The target is a DUF86 domain-containing protein from Massilia glaciei.

Target sequence: METMITDPDTAKKINALLLEVSRLLDASAGIMAESACSASEKSNYISVVGQLLSIIGLDALNEIYKMHPHLLPDGYYLPGAGQE

Starting nanobody binder, numbered sequentially along the chain: QVQLQESGGGLVQAGGSLRLSCAASGHTSSIKSMGWFRQAPGKEREFVGAIIRYYDGTSYADSVKDRFTISRDNAKNTVYLEMNNLKPEDTAVYYCAARHGMMFITPKEEGYNYWGQGTQVTVSS

Predicted structure:
């Protein structure tokens, strides 16, 4: 991925919003897990959430943290953030 | 409350392969990532690798990269550690661990909320 966001204030705001979106997607998966829906419907929906979260994490957040590493909490990393 | 139970440990010859399983039960919807640690006699427990619940986001310790693979089966609330080309230095008690954190992996023990009892892996030369 090419560098997405160079402006530090813009990166900070978008990082915060993407983390909130991720939290909301996780909450929606929790609603599905607690529901009366079939096992197949639960599995299918959670797979959609997983696809959305992989895009947010791998394609957006990792690119932000490459340019703005201070936004990543100390002692933590996203999968795929390290090059090898 | 979450309970973790490892299985699949045992004795194996150097160069061999072994697959560990870790089954989670209880409040499993709270678990967002799961991982493996190991502790050899007289050493501190060290990170082996971890996987994100929602997608195949994995990370591994350098010492096991390319030899060990972590995979998940969310329907069974189970993660696996496939160990190939085993060496005597891989001998350890292997622990499964789980955490609430959603998007991040940490190699630090204190980042994990739940722990299994451990399963012994012994690699003979």
């Amino acid at each position: 991925m090419e560098t997405m966001i160079t402006d530090p204030d813009t990166a900070k705001k978008i990082n915060a919003l993407l983390l909130e979106v991720s939290r909301l997607l996780d909450a929606s998966a929790g609603i599905m897990a607690e529901s009366a829906c079939s096992a197949s419907e639960k599995s299918n929906y959670i797979s959609v959430v997983g696809q959305l979260l992989s895009i947010i994490g791998l394609d957006a957040l990792n690119e932000i943290y490459k340019m703005h590493p201070h936004l990543l909490p100390d002692g933590y990393y996203l999968p795929g953030a390290g090059q090898e | 409350q979450v309970q973790l139970q490892e299985s699949g440990g045992g004795l194996v010859q150097a160069g061999g392969s072994l697959r560990l399983s870790c089954a989670a039960s209880g409040h499993t919807s709270s678990i967002k990532s799961m991982g493996w640690f190991r502790q050899a006699p007289g050493k501190e427990r060290e990170f082996v690798g971890a996987i994100i619940r929602y997608y195949d986001g994995t990370s591994y310790a350098d010492s096991v990269k390319d030899r060990f693979t972590i995979s998940r089966d969310n329907a069974k609330n189970t993660v696996y550690l496939e160990m190939n080309n085993l060496k005597p230095e891989d001998t350890a008690v292997y622990y499964c661990a789980a955490r609430h954190g959603m998007m991040f992996i940490t190699p630090k023990e204190e980042g994990y909320n739940y722990w299994g009892q451990g399963t012994q892996v012994t690699v003979s030369s």

All structures and binding effects described here are computed predictions, not experimental observations.

## Mutant 1

Problem: State whether G101S+P107S+G111E is favourable or unfavourable for binding, with the starting binder as the reference.

Solution: Favourable, by prediction, and this mutant becomes the reference. All three substitutions lie in the binder's CDR3 loop. Ser101 hydrogen-bonds to target Asp26, where glycine has no stable contact. Ser107 trades proline's packing on target Tyr77 for hydrogen bonds to the backbone of target Gly75, and Glu111 bonds to target Tyr76, which glycine only grazes. These gains plausibly outweigh the bonds that binder Lys32 and Tyr54 lose to target Asp26, though no single substitution can be credited.

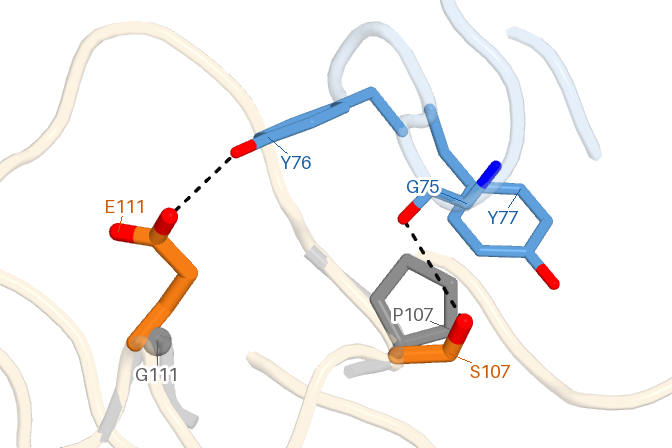
P107S+G111E by target Gly75, Tyr76 and Tyr77, with the old binder laid onto the new pose, old side chains gray, new ones orange and target residues blue. Each close-up shows one of several predicted models, with close polar atoms joined by dashes; the text goes by what most predictions agree on, which may be fewer bonds.

## Mutant 2

Problem: Categorise S29F+M34F+M102A: affinity-enhancing, affinity-reducing or affinity-neutral.

Solution: Predicted to be strongly affinity-reducing, so the reference stays. Binder Met102 lies against Val49, Gly50 and Leu53 on a target helix and bonds through its backbone to target Asp26; alanine keeps none of this. In CDR1, Phe29 loses serine's hydrogen bond to the backbone of target Ala33, while position 34 has no lasting contact either way. Lost hydrophobic packing is a likely contributor.

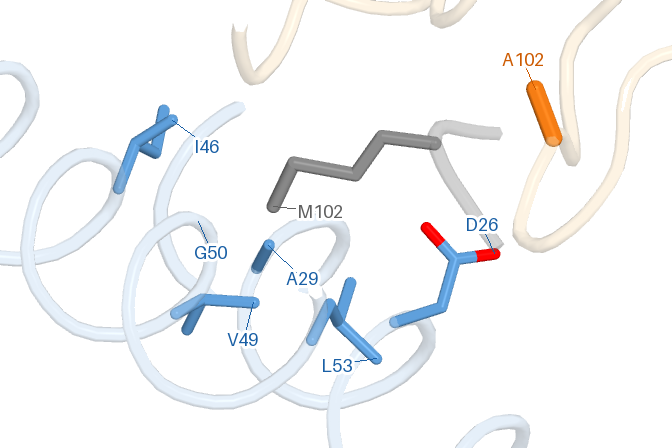
M102A among target Asp26, Val49, Gly50 and Leu53.

## Mutant 3

Problem: Does M103G+F104I help or hurt?

Solution: It hurts predicted binding badly and is discarded. In the reference CDR3, Met103 rests on target Leu19, Ser22, Arg23 and Asp26, and Phe104 spans target Leu19, Tyr76 and Leu78. The mutant cannot be placed reliably, so its contacts are unknown. Glycine removes a side chain and loosens the backbone, which may unsettle the loop.

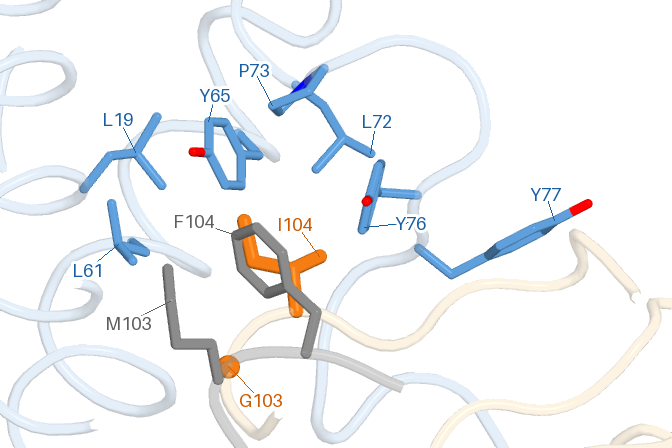
M103G+F104I near target Leu19, Leu72 and Tyr76.

## Mutant 4

Problem: State how the R99I substitution alters the interaction between the binder and the target.

Solution: The predicted interaction is diminished, and Arg99 is retained. Neither residue at this CDR3 position touches the target consistently, so direct contacts do not explain the result. Elsewhere, binder Lys32 and Tyr54 regain bonds to target Asp26, while CDR1 loses contacts with target Ala29, Ala33 and Glu34. The arginine may help position the binding loops.

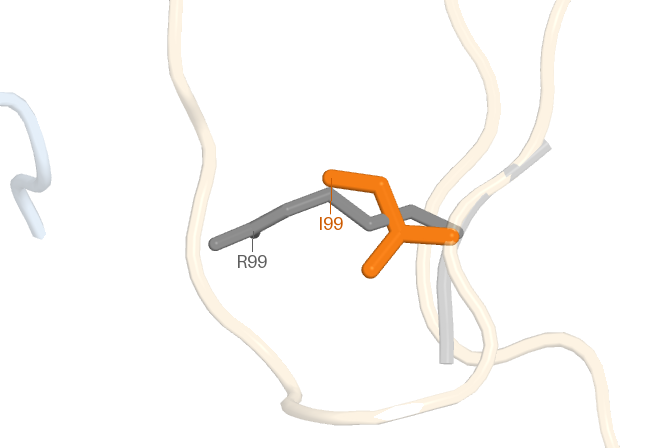
R99I with the old binder laid onto the new pose and no target residue close enough to draw.

## Mutant 5

Problem: Is S29L+Y55A favourable or unfavourable for binding?

Solution: Unfavourable, as computed, so the reference stands. Binder Leu29 reaches target Ala39 and Lys42 but lacks the hydroxyl for serine's bond to target Ala33. In CDR2, Ala55 keeps tyrosine's contact with target Gly50 and loses those with Ser54 and Pro79. Binder Ser59 also loses its bond to the backbone of target Leu78. The new packing apparently fails to repay these losses.

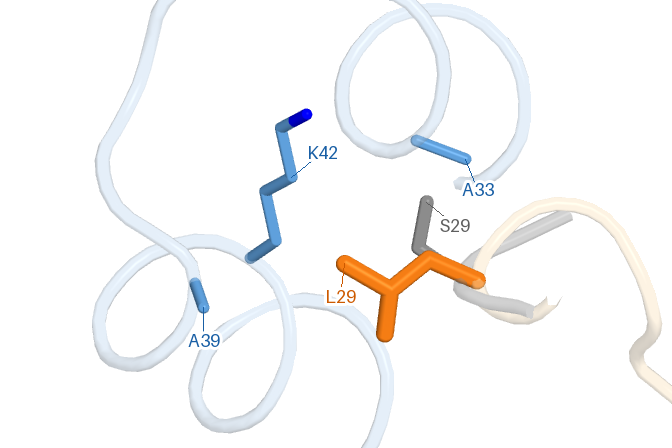
S29L beside target Ala33, Ala39 and Lys42.

## Mutant 6

Problem: Categorise Y54T+T106V+K108Y by its effect on affinity.

Solution: Expected to be sharply affinity-reducing, and not kept. In the reference, CDR2 Tyr54 sits on target Ile46 and Ser47. Binder Thr106 and Lys108 both touch target Tyr76, and the threonine also bonds to the backbone of target Gly75. Valine has threonine's shape without its hydroxyl, a possible cost, but the mutant yields no trustworthy pose in which to check this.

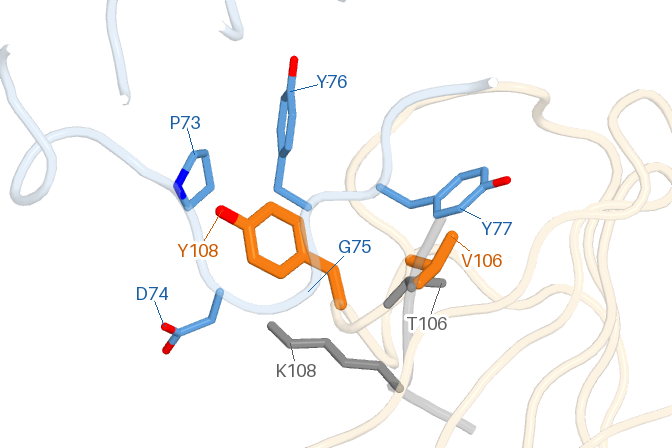
T106V+K108Y along the target loop from Pro73 to Tyr77.

## Mutant 7

Problem: Does K32L+Y54P+M103A help or hurt?

Solution: It hurts modelled binding, leaving the reference in place. In CDR1, Leu32 keeps lysine's contact with target Ala29 and adds Ile46. Binder Pro54 holds target Ile46 but loses Ser47. Binder Ala103 gives up target Leu19, Ser22 and Arg23, gaining Leu53 and a bond from its own backbone to Asp26. Proline's rigidity may distort CDR2, although the three effects cannot be separated here.

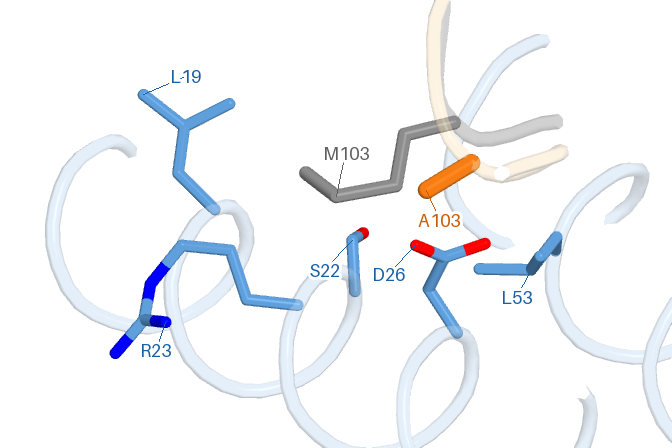
M103A facing target Leu19, Ser22, Arg23, Asp26 and Leu53.

## Mutant 8

Problem: State how Y55L+S107D alters the interaction.

Solution: The computed interaction is diminished, and neither substitution is kept. Binder Leu55 still meets target Ser54 and Pro79 but leaves Gly50. Binder Asp107 keeps the backbone-to-backbone bond with target Gly75, exchanging serine's other bond there for one to target Tyr77 and packing on both. Losses nearby may matter more: binder Tyr54 leaves target Ser47, and binder Ser59 no longer bonds to target Leu78.

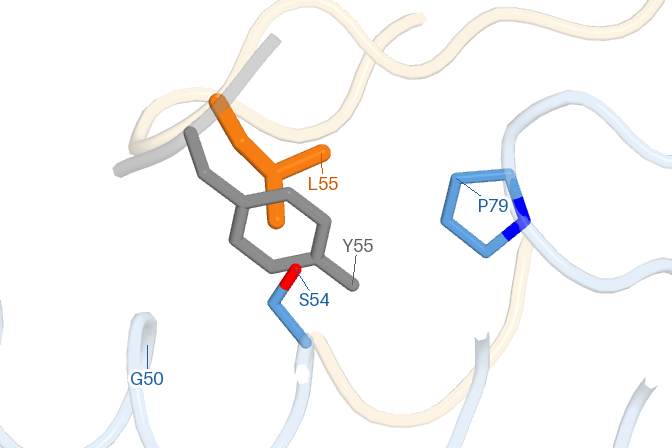
Y55L beside target Gly50, Ser54 and Pro79.

## Mutant 9

Problem: State whether Y54K+S101F+I105R is favourable or unfavourable for binding.

Solution: Predicted to be very unfavourable, so the reference is unchanged. No dependable pose emerges, leaving only the old contacts as evidence. Binder Tyr54 covers target Ile46 and Ser47, and binder Ser101 bonds to target Asp26. Binder Ile105 pairs backbones with target Tyr77 and leans on it and Pro79. Putting charges at packing sites and a nonpolar ring at a hydrogen-bonding site probably mismatches the surface.

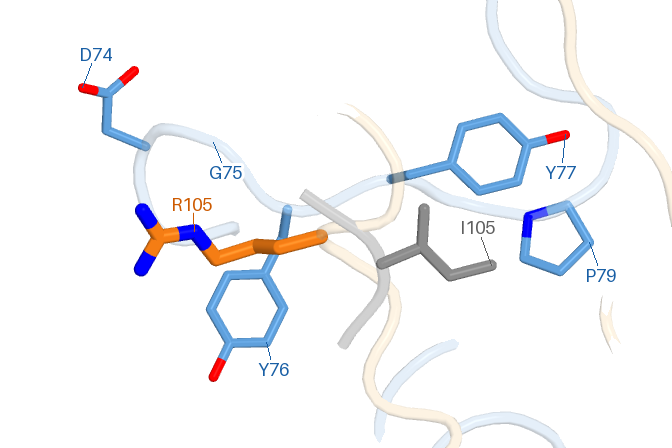
I105R near target Tyr76, Tyr77 and Pro79.

## Mutant 10

Problem: Is K32L+M103F affinity-enhancing, affinity-reducing or affinity-neutral?

Solution: Affinity-enhancing in the prediction, making this the reference. Binder Leu32 again touches target Ile46 as well as Ala29, a nonpolar pair that should suit leucine better than lysine. Binder Phe103 preserves methionine's packing on target Leu19, Ser22, Arg23 and Asp26, and its backbone gains a bond to that aspartate. Either substitution could be responsible, but the result suggests that K32L is not the fault in mutant 7.

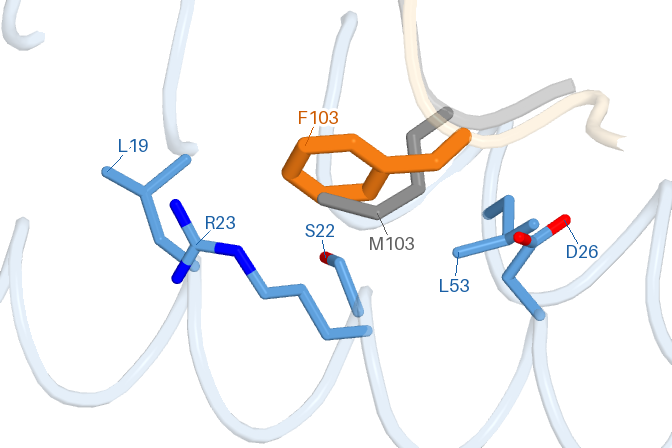
M103F facing target Leu19, Ser22, Arg23 and Asp26.

## Mutant 11

Problem: Does T58A+S107Y help or hurt?

Solution: It is predicted to hurt and is set aside. In CDR2, Ala58 keeps threonine's backbone pairing with target Gly80 and adds a bond to target Gln83. Binder Tyr107 retains serine's bonds to target Gly75 and adds packing there and on Tyr77. Binder Ile105 does slip off target Pro79, but the contacts, mostly gains, do not readily explain the decline.

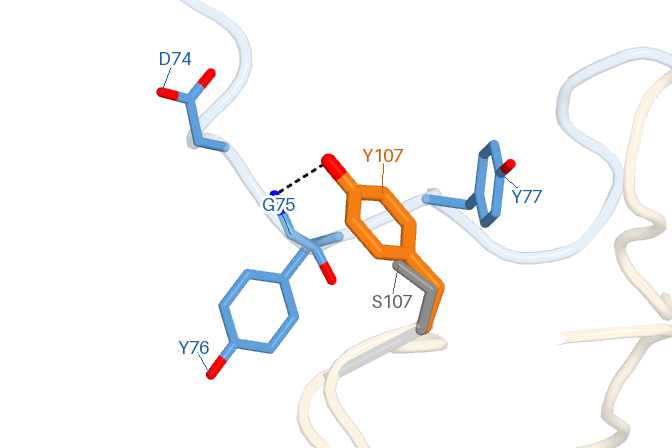
S107Y beside the target loop from Asp74 to Tyr77.

## Mutant 12

Problem: How does Y55T+H100K+F104M alter the interaction?

Solution: The modelled interaction is enhanced, and all three substitutions enter the reference. In CDR3, Lys100 forms a salt bridge with target Glu34, where histidine has no regular partner. Binder Thr55 keeps target Gly50 but releases Ser54 and Pro79. Binder Met104 stays on target Tyr76 and Leu78, leaving Leu19 and Leu61 for Tyr77. The new charge pair is an attractive explanation, though it is not tested alone.

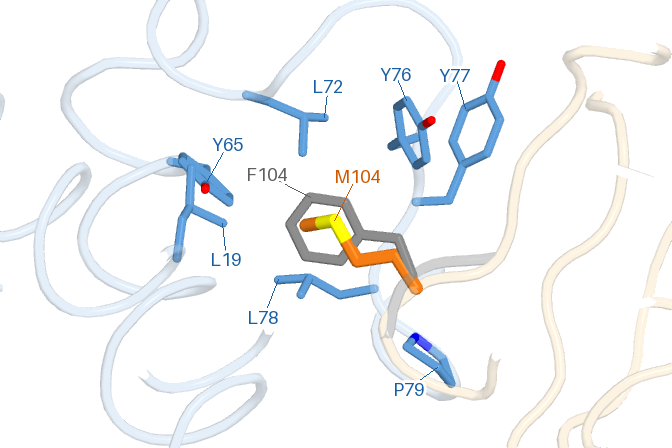
F104M among target Leu19, Tyr76, Tyr77 and Leu78.

## Mutant 13

Problem: Is R53L favourable or unfavourable for binding?

Solution: Favourable, according to the prediction, so Leu53 joins the reference. Neither arginine nor leucine at this CDR2 position has a persistent target contact, so contacts offer no explanation. An indirect effect on loop shape or charge is possible.

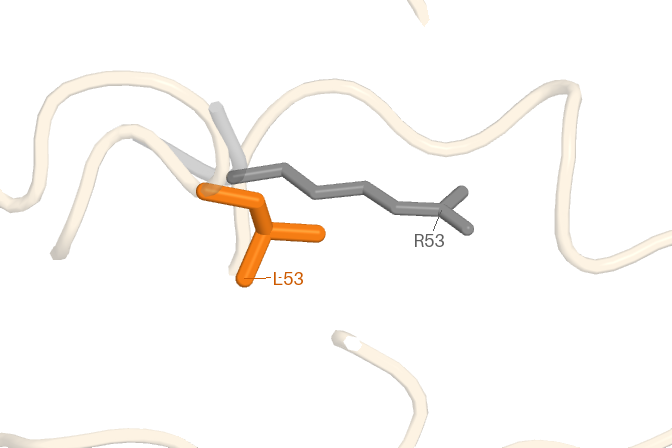
R53L, with no target residue near enough to show.

## Mutant 14

Problem: Categorise F103G+I105R by its effect on affinity.

Solution: Computed to be strongly affinity-reducing, so the reference holds. Binder Gly103 merely brushes target Asp26, losing phenylalanine's helix packing and backbone hydrogen bond. Binder Arg105 touches target Tyr76 but loses isoleucine's backbone pairing with target Tyr77 and its contact with Pro79. CDR3 thus appears to loosen on both the helix and the loop of the target.

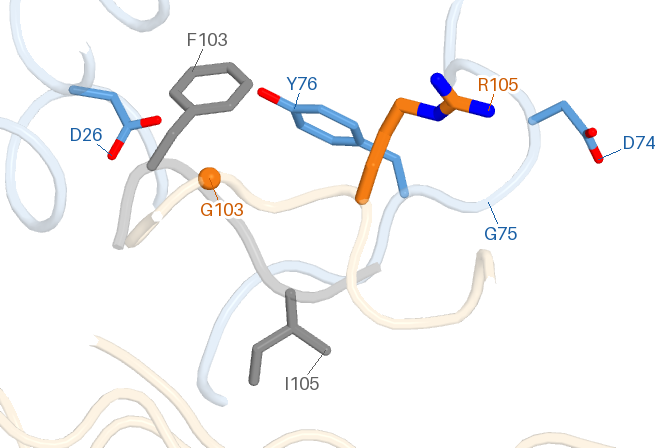
F103G+I105R near target Asp26, Gly75 and Tyr76, with the old binder laid onto the new pose.

## Mutant 15

Problem: Does F103A help or hurt?

Solution: Neither; predicted binding is about the same, and the reference keeps Phe103. Alanine loses target Leu19 and Arg23 but retains Ser22 and Asp26, adds Leu53, and still bonds through its backbone to the aspartate. A large side chain therefore seems dispensable. The trouble with the Gly103 mutants may lie in backbone flexibility or in their accompanying substitutions.

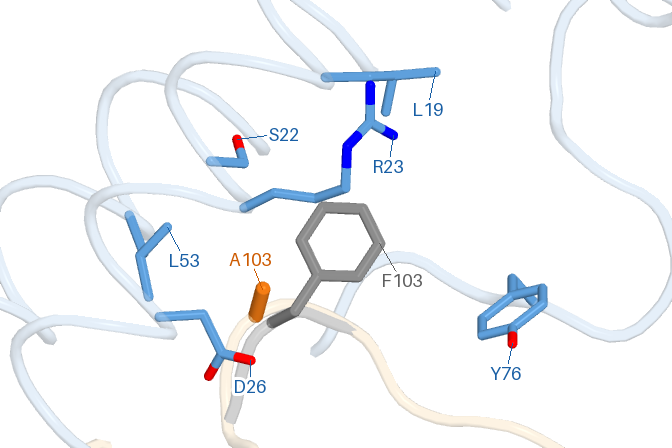
F103A facing target Leu19, Ser22, Arg23, Asp26 and Leu53.

## Mutant 16

Problem: State how Y54L+T55I+S107Y alters the interaction.

Solution: The predicted interaction is greatly diminished, and the mutant is dropped. Binder Leu54 and Ile55 touch target Ile46 and Gly50 respectively, just as the residues they replace do. Binder Tyr107 keeps its backbone pairing with target Gly75, adding another bond there and packing on Gly75 and Tyr77. These contacts do not account for so large a fall.

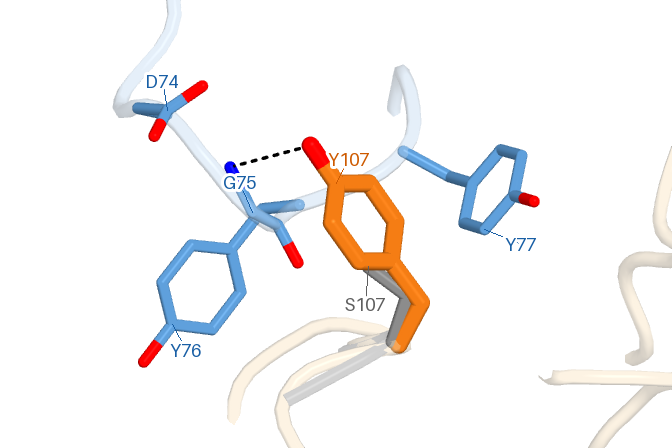
S107Y next to target Gly75, Tyr76 and Tyr77.

## Mutant 17

Problem: State whether T55Y+F103E+M104F is favourable or unfavourable for binding.

Solution: Highly unfavourable, as modelled, so the reference remains. Two substitutions restore earlier residues: binder Tyr55 regains target Ser54 and Pro79, and binder Phe104 regains target Leu19 while leaving Tyr77. Binder Glu103 loses target Leu19, Arg23 and the hydrogen bond to Asp26, and places a negative charge beside that aspartate. Repulsion is a likely cause, though the reversions may contribute.

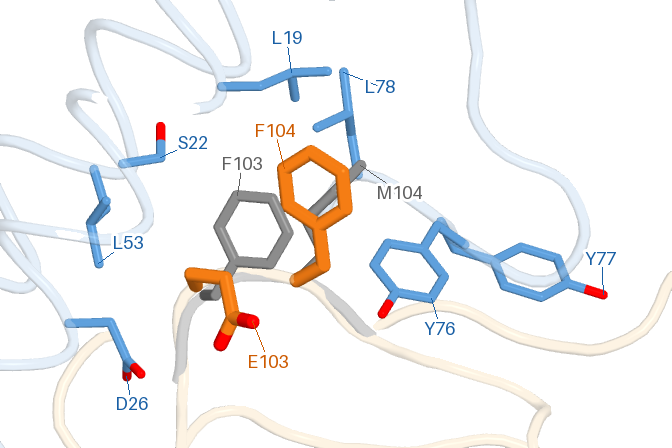
F103E+M104F near target Leu19, Asp26, Tyr76 and Leu78.

## The best design

Mutant 13 is the best overall, with a confidently modelled interface and far better predicted binding than the starting binder. It carries K32L+R53L+Y55T+H100K+G101S+M103F+F104M+P107S+G111E.

Final sequence: QVQLQESGGGLVQAGGSLRLSCAASGHTSSILSMGWFRQAPGKEREFVGAIILYTDGTSYADSVKDRFTISRDNAKNTVYLEMNNLKPEDTAVYYCAARKSMFMITSKEEEYNYWGQGTQVTVSS

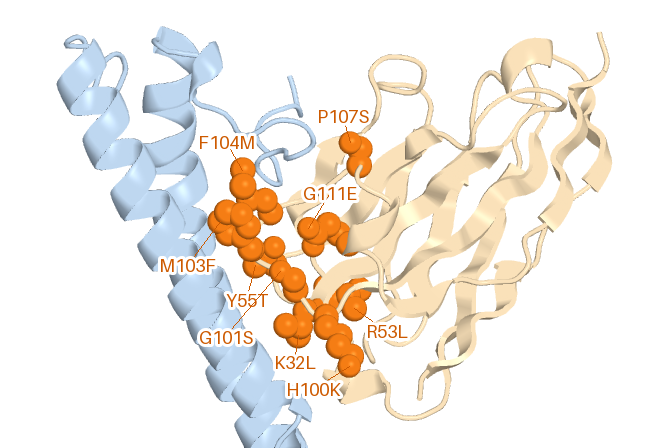
The final complex, with the target pale blue, the binder pale orange and side chains that differ from the start as orange spheres.

## What the target wants

The predictions favour a CDR3 that grips both the target's helices and its Gly75 to Pro79 loop. On the helices, they favour partners for the acidic residues: a positive side chain at binder position 100 for target Glu34, and a small hydroxyl at 101, with the backbones of 102 and 103, for target Asp26. Binder position 102 appears to need a long hydrophobic side chain, whereas 103 accepts phenylalanine or alanine. Along the target loop, the favoured binder has hydrophobic residues at 104 and 105, small hydroxyl-bearing ones at 106 and 107, and Glu111 bonding to target Tyr76.

Outside CDR3, the predictions favour a small polar residue at binder position 29, with binder Leu32 and Tyr54 against target Ile46. Binder Leu53 and Arg99 are each preferred in single substitutions, despite lacking stable target contacts.

The predictions argue against glycine or glutamate at binder position 103, arginine at 105, tyrosine or aspartate at 107, shortening Met102, and replacing Tyr54 or Ser29. Each of these warnings comes from combined substitutions, so it marks a likely risk rather than an isolated effect.